The target was the tRNA (adenosine(37)-N6)-dimethylallyltransferase MiaA from Gammaproteobacteria, possibly represented by a single domain.

Target sequence: PKAIFLMGPTASGKTALAIELRKILPVELISVDSARIYKGMDIGTAKPNAEELLAAPHRLLDIRDPSQAYSAADFRRDALAEMADITAAGRIPLLVGGTMLYFKALLEGLSPLP

Starting nanobody, numbered sequentially along the chain: QVQLQESGGGLVQAGGSLRLSCAASGSIYSIQASGWYRQAPGKEREFVATITSDGRTNYADSVKGRFTISRDNAKNTVYLQMNSLKPEDTAVYYCAVNARLPSRPLRGDVYWGQGTQVTVSS

This is the structural model for those sequences.
């Protein structure tokens, strides 16, 4: 299955570009950002604003209570499930974010514990 | 699935007020964002006002100071109070929400209302 990775630092214009890509490709957006996972942590995280959320829903945004851990393994599990769901619907996963550890975990998997 | 029911549109004299309501019903896990958009004949749909789940608002320049968006979380309802209405506010007003269902709590979808006509006569 195909996926598009849109990687870059916070405030690099990735969200706006992702919204524009959604207009011409059948993509669904998955947020790849270790801070944006957490509900209510909105200051300094550059989360999509209300207009951006109404233009394009983002998966894996605001899904965890800040009191609870969310590991790279948790991200890999959830992202693979969302990618499978998107692909099954005939659309293309568009992974957008700047947390390189999360991208690495998705592409390379996680090493077993010794 | 989520259904949106808009109300409060109608005909009003310039300078008057209207209050639009948009009630979201169905099985809803959470609402991430809500907004009002409008479309006048022959024009593209345009942003009017938005509100986030934590209450932060934003407005189009053309309506700032005259329109107020608010919500009642207990009723899953968003409102648009429109004061000092002008003939150029005449349009079909659409409600939109980004909502998550209990069956898919990691995925939001955007739902739109059917639209309600607002006509401001001079």
């Amino acid at each position: 299955p195909k996926a598009i990775f849109l990687m870059g630092p916070t405030a690099s214009g990735k969200t706006a570009l992702a919204i524009e890509l959604r207009k011409i490709l059948p993509v669904e957006l998955i947020s790849v950002d270790s801070a944006r996972i957490y509900k209510g942590m909105d200051i300094g995280t550059a989360k999509p604003n209300a207009e951006e959320l109404l233009a394009a829903p983002h998966r894996l945004l605001d899904i965890r209570d800040p009191s609870q851990a969310y590991s790279a393994a948790d991200f890999r599990r959830d992202a693979l499930a969302e990618m499978a769901d998107i692909t099954a619907a005939g659309r293309i996963p568009l992974l957008v974010g700047g947390t390189m550890l999360y991208f690495k975990a998705l592409l390379e998997g996680l090493s077993p514990l010794p | 699935q989520v259904q949106l029911q808009e109300s409060g549109g109608g005909l009003v004299q310039a300078g008057g007020s209207l209050r639009l309501s948009c009630a979201a019903s169905g099985s809803i896990y959470s609402i991430q964002a809500s907004g009002w958009y409008r479309q006048a004949p022959g024009k593209e749909r345009e942003f009017v006002a938005t509100i986030t789940s934590d209450g932060r608002t934003n407005y189009a320049d053309s309506v700032k100071g005259r329109f107020t968006i608010s919500r009642d979380n207990a009723k899953n309802t968003v409102y648009l109070q429109m004061n000092s209405l002008k003939p150029e506010d005449t349009a079909v007003y659409y409600c939109a929400v980004n909502a998550r269902l209990p069956s898919r709590p990691l995925r939001g979808d955007v739902y739109w209302g059917q639209g309600t006509q607002v006509t401001v006569s001079s």

All structures and binding outcomes were computed, and none was measured.

The first candidate carried V110Q in CDR3, where the valine had rested against target L54 and P57. Its predicted complex appeared far less stable than that of the incumbent, the starting nanobody. No reliable pose emerged. Losing nonpolar contact may have been costly in this sequence context.

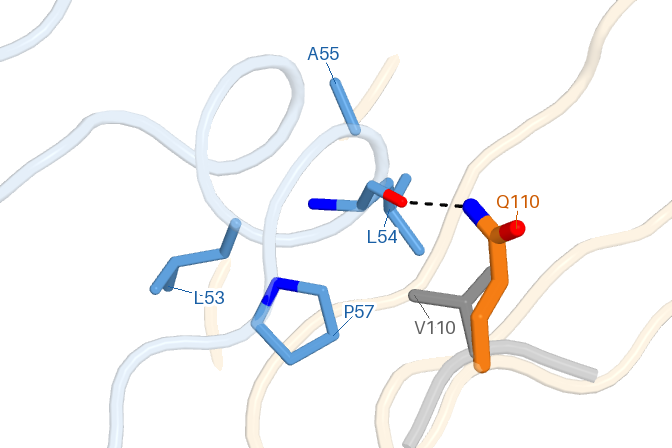
V110Q is shown beside target L53, L54, A55 and P57, with the old side chain gray, the new one orange and target residues blue. These views use one predicted model apiece and draw its polar contacts as dashes; the text follows the consensus of the predictions, so the two can differ.

Y29R/G35R/N98M/V110A altered CDR1 and CDR3. Binder Y29 and G35 had grazed target K39 and L54, respectively, N98 had hydrogen-bonded to the target L53 backbone, and V110 had met target L54 and P57. Modelled binding fell sharply relative to the incumbent, and the nanobody could not be placed with confidence. Crowding at binder position 35 and loss of the N98 amide were plausible but inseparable causes.

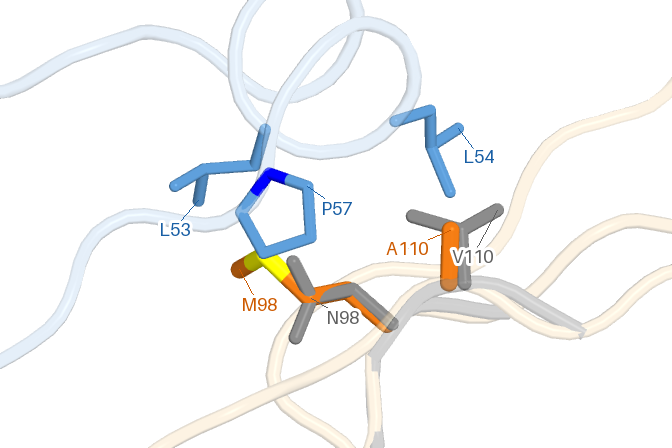
N98M and V110A are overlaid on the earlier pose beside target L53, L54 and P57.

A33L/G35F/T50Y enlarged small residues in CDR1 and CDR2. Binder A33 had contacted target A50, L53 and L54, G35 had skirted target L54, and T50 had lain against target A50. Predicted affinity was far below the incumbent's, with no dependable binding geometry. The added bulk probably could not fit against this target helix.

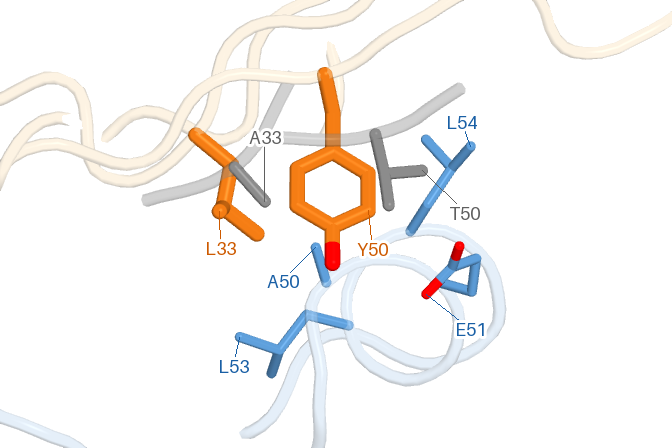
A33L and T50Y are shown with target A50, E51, L53 and L54.

A33V/I51L/L106S revisited binder A33, on the same helix, and changed I51, which had only brushed target A50. In CDR3, L106 had contacted target L60, I63 and D78 and formed a backbone hydrogen bond with L60. Binding was expected to be on par with the incumbent's, which was retained. Binder V33 kept the alanine's contacts, L51 made no consistent contact, and S106 lay only against target I63. A new salt bridge from binder R104 to target D85 may have offset the losses, which included the hydrogen bond from binder N58 to target E51.

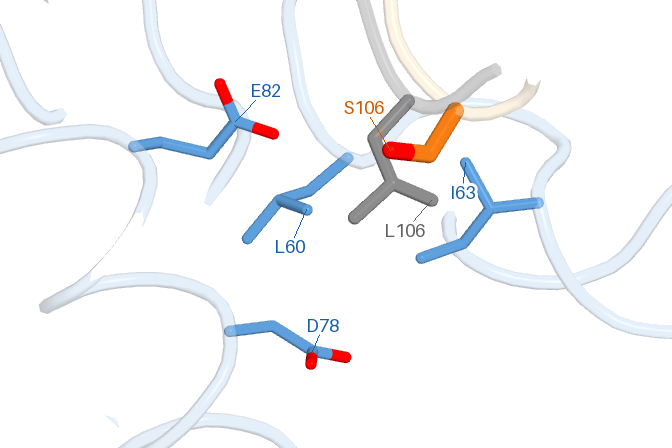
L106S is shown with target L60, I63, D78 and E82.

The next candidate was Q32Y/A33L/S34R/V110I. Binder Q32 had lightly touched target L53, L61 and D62, while A33, S34 and V110 all bordered target L54. The modelled complex appeared much less stable than the incumbent's and had no well-defined arrangement. A33L had now featured in two such candidates whereas valine had been tolerated, suggesting limited room, although the leucine was never tested alone.

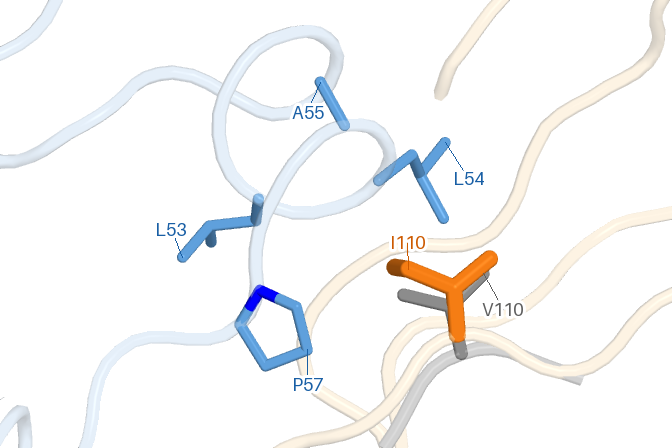
V110I is overlaid on the earlier pose beside target L53, L54, A55 and P57.

L106G removed the CDR3 side chain that had lain against target L60, I63 and D78. According to the model, binding moved neither up nor down, and the incumbent stayed. The glycine made only glancing contact with target R59, L60 and I63. Together with the serine result, this suggested that the leucine contributed little net benefit.

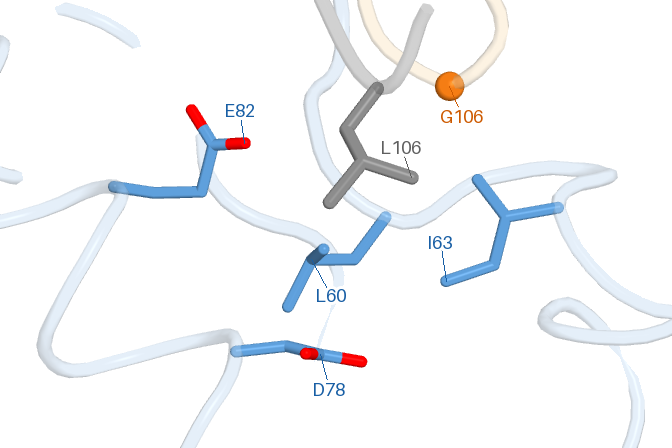
L106G is shown with target L60, I63, D78 and E82.

R107S replaced a CDR3 arginine that had formed a salt bridge with target D85 but also pressed against the positively charged target R59. Predicted affinity rose, and this candidate became the incumbent. The serine kept contact with R59 without the repulsion. Binder R104 took over the bridge to D85, though it too approached R59, and binder R100 gained a hydrogen bond to the target H58 backbone. The gain probably came from relieving one charge conflict while preserving the acidic pairing.

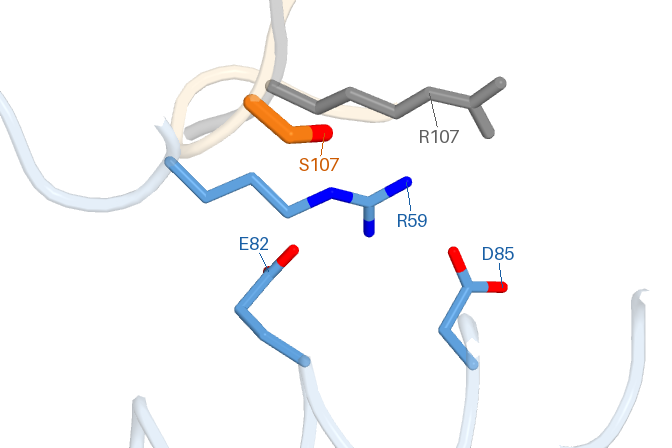
R107S is shown with target R59, E82 and D85.

N58L/L106G/V110Q was built on that sequence. In CDR2, N58 had hydrogen-bonded to target E51, while binder L106 had contacted target L60, I63 and D78, and V110 had met target L54 and P57. Binding was expected to be stronger than the incumbent's, and all three replacements were carried forward. Binder L58 lay against E51, and G106 retained the backbone bond with L60. Q110 hydrogen-bonded to target R22 and the L54 backbone while keeping contact with P57, and binder Q32 settled against target L53 and H58. On the starting sequence, V110Q had been strongly unfavorable and L106G neutral, so context evidently mattered and no single replacement could be credited.

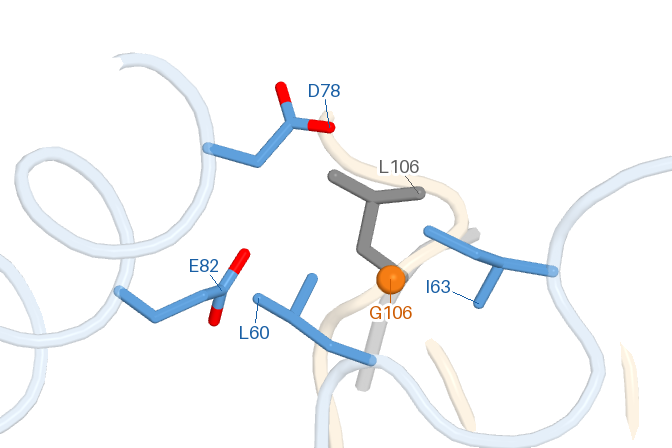
L106G is shown with target L60, I63, D78 and E82.

N98F changed the CDR3 asparagine that had hydrogen-bonded to the backbone of target L53 and L54 and contacted P57. The predicted complex appeared far less stable than the incumbent's, and no credible pose was found. Phenylalanine is bulkier and cannot donate a side-chain hydrogen bond, so it probably suited neither the space nor the exposed backbone at the end of the target helix.

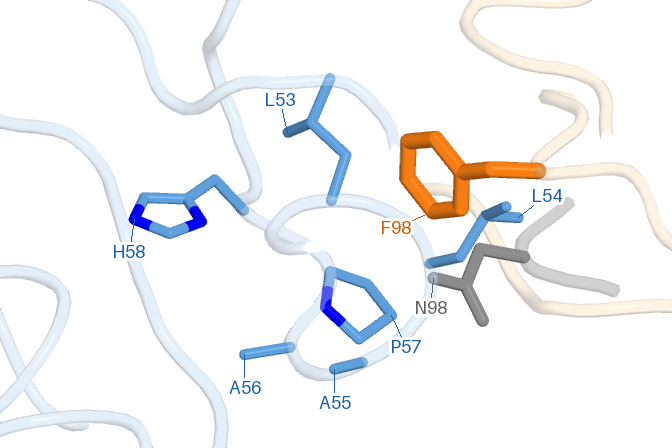
N98F is shown with target L53, L54, A55, A56, P57 and H58.

G108Y added a ring to a CDR3 residue whose backbone had hydrogen-bonded to target R59. Modelled binding moved down relative to the incumbent. The pose shifted, with the tyrosine lying against target P57 and R59 and its backbone bonding to target R22 and E28. Binder T50 gained contact with target E51, but binder F47, T52 and L58 lost their respective contacts with target L54, L53 and E51. Those losses may have outweighed the gains in this background.

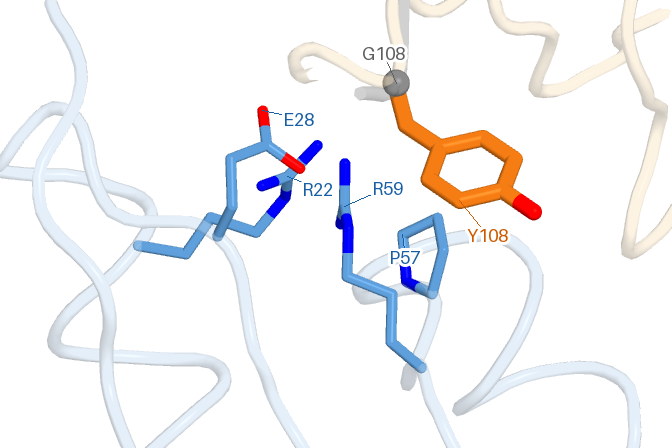
G108Y is shown with target R22, E28, P57 and R59, with the old binder overlaid on the new pose.

Q32M/R104N/G108Y combined that replacement with two others. Binder Q32 had contacted target L53 and H58 and bonded to the H58 backbone. R104 had formed salt bridges with target E82 and D85 while lying near R59, to which G108 had bonded. Predicted affinity was lower than the incumbent's. The pose shifted similarly, M32 met target L53, P57 and H58, and N104 merely grazed target A89. Binder D54, already near target D42 in the incumbent, now approached target D62. Lost salt bridges and this meeting of negative charges were possible costs.

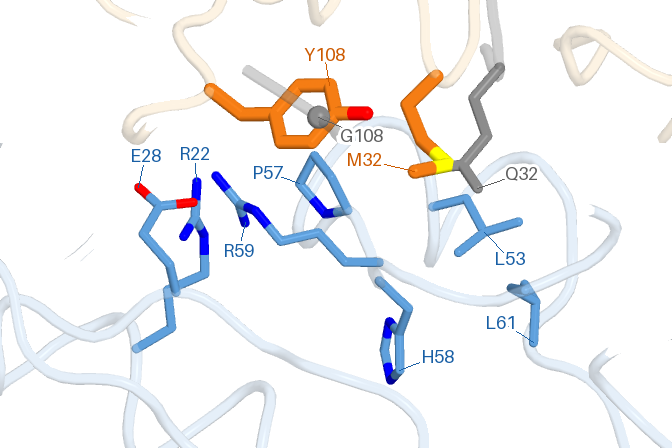
Q32M and G108Y are shown with target R22, E28, L53, P57, H58, R59 and L61.

In G35A/D109R/Q110E, binder G35 had bordered target L54, D109 had formed a salt bridge with target R59, and Q110 had bonded to target R22 and the L54 backbone. Binding was expected to be far weaker than the incumbent's, and the complex could not be modelled reliably. Arginine at binder position 109 would have turned attraction into repulsion, and glutamate at 110 could not donate a hydrogen bond to a backbone carbonyl. Either, or the added methyl at 35, could have contributed.

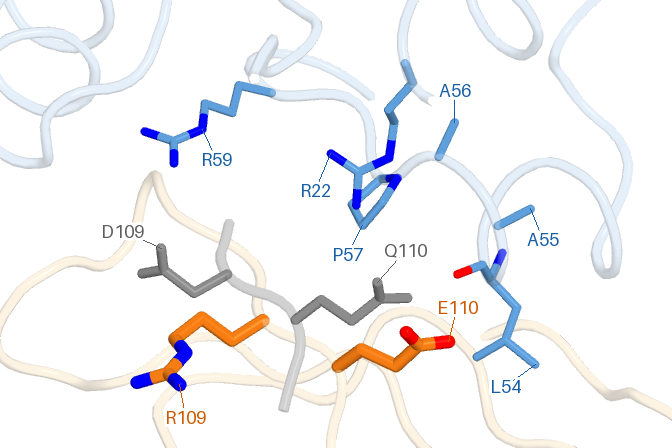
Q110E and D109R are shown with target R22, L54, A55, A56, P57 and R59.

Q32M/D54V/P102R/G108Y spanned all three CDRs. Binder Q32 had contacted target L53 and H58, D54 had lain near the like-charged target D42, P102 had made no lasting contact, and G108 had bonded to target R59. The predicted complex appeared more stable than the incumbent's, and all four replacements were adopted. The pose shifted again, with M32 and Y108 both against target P57. Binder V54 met target D62 and binder R56 gained contact with target D42, while R102 had no consistent partner. Since Q32M and G108Y had also occurred together in a less favorable candidate, removing the negative charge beside D42 and D62 was an appealing explanation. However, P102R and the retention of binder R104 also distinguished this candidate.

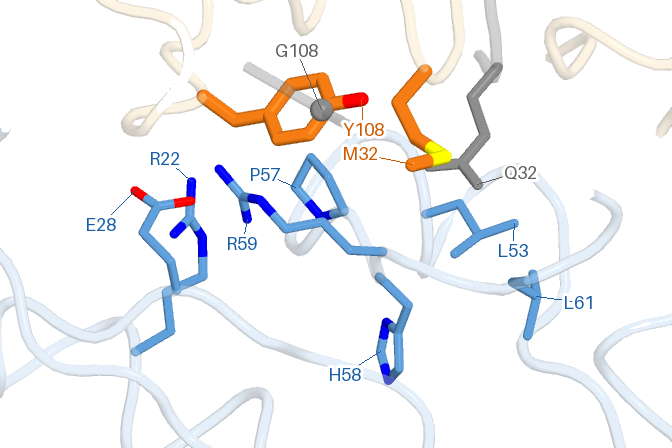
Q32M and G108Y are shown with target R22, E28, L53, P57, H58, R59 and L61.

V97A/R100L/Y108H was confined to CDR3. Binder V97 had brushed target L54, R100 had formed a salt bridge with target E82 despite lying near R59, and Y108 had rested on target P57 and R59. Modelled binding dropped steeply from the incumbent's. A97 remained marginal, and H108 kept the tyrosine's contacts while adding a hydrogen bond to target E28. L100 only grazed R59, and binder P105 lost contact with target D85. The missing salt bridge was the likeliest cause, though it was not isolated.

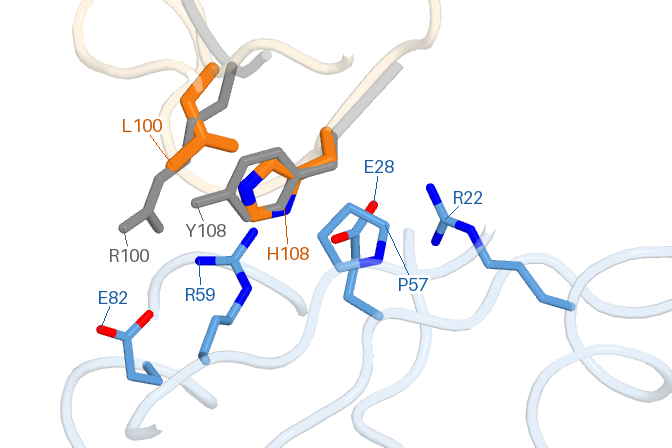
Y108H and R100L are shown with target R22, E28, P57, R59 and E82.

In T50S/R56Y/N98F/G106S, binder T50 had contacted target A50, E51 and L54, and R56 had formed salt bridges with target D42 and D62. Binder N98 had bonded to the target L54 backbone, and the G106 backbone to target R59. Predicted affinity was far below the incumbent's, and no trustworthy pose resulted. N98F had been similarly damaging alone in an earlier background and may have sufficed here, although R56Y also removed the charge that complemented the acidic patch.

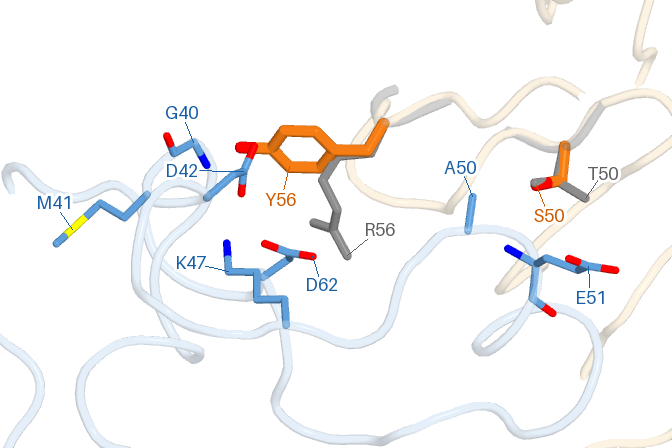
R56Y and T50S are overlaid on the earlier pose beside target G40, M41, D42, K47, A50, E51 and D62.

In V54N/N98R/R104N/S107R, binder V54 had contacted target D62, N98 had met target L54 and P57, R104 had engaged target A89, and S107 had lightly touched target E28, R59, A89 and R91. Binding was expected to be weaker than the incumbent's. N54 added a bond to the D62 backbone, while N104 nearly lost A89. R98 bonded to the backbone of target L54 and A55 but approached target R22, and R107 lay against R91. These like-charge encounters may have outweighed the new bonds, particularly as binder Y108 and Q110 lost hydrogen bonds to R22 and the L54 backbone, respectively.

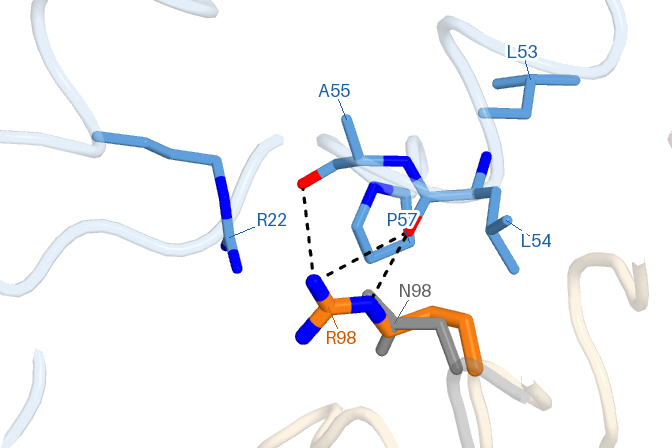
N98R is shown with target R22, L53, L54, A55 and P57.

The best design overall carried Q32M/D54V/N58L/P102R/L106G/R107S/G108Y/V110Q. Its interface was modelled with confidence, and its predicted binding was far stronger than that of the starting nanobody.

Final sequence: QVQLQESGGGLVQAGGSLRLSCAASGSIYSIMASGWYRQAPGKEREFVATITSVGRTLYADSVKGRFTISRDNAKNTVYLQMNSLKPEDTAVYYCAVNARLRSRPGSYDQYWGQGTQVTVSS

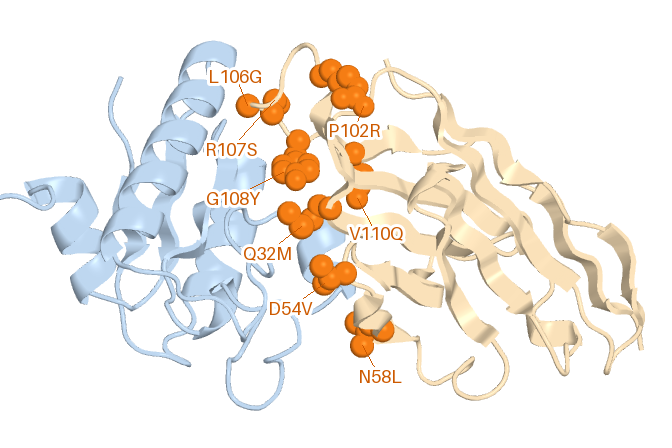
The final complex is shown with the target pale blue, the binder pale orange and the side chains that differ from the start as orange spheres.

Overall, the predictions favored a close, largely nonpolar fit over target A50, L53, L54 and P57. This came from binder M32, Y37 and Y108 together with compact residues at 33, 50 and 52, while binder F47 and L58 met target E51 and N49. The exposed target L54 backbone suited hydrogen-bond donors, notably asparagine at binder 98 and, in the later backgrounds, glutamine at 110. Arginines at binder 56 and 100 complemented target D42/D62 and E82, respectively, with uncharged residues preferred at 54 and 107. The CDR3 backbone at 106 and 108 bonded to target R59, R22 and E28.

The predictions argued against phenylalanine at binder 98 and, less directly, against bulky residues at 33 and 35, negative charge beside target D42 and D62, and added positive charge beside target R22, R59 or R91. They favored V110Q and G108Y only in combination with other replacements, as each had lowered predicted binding alone.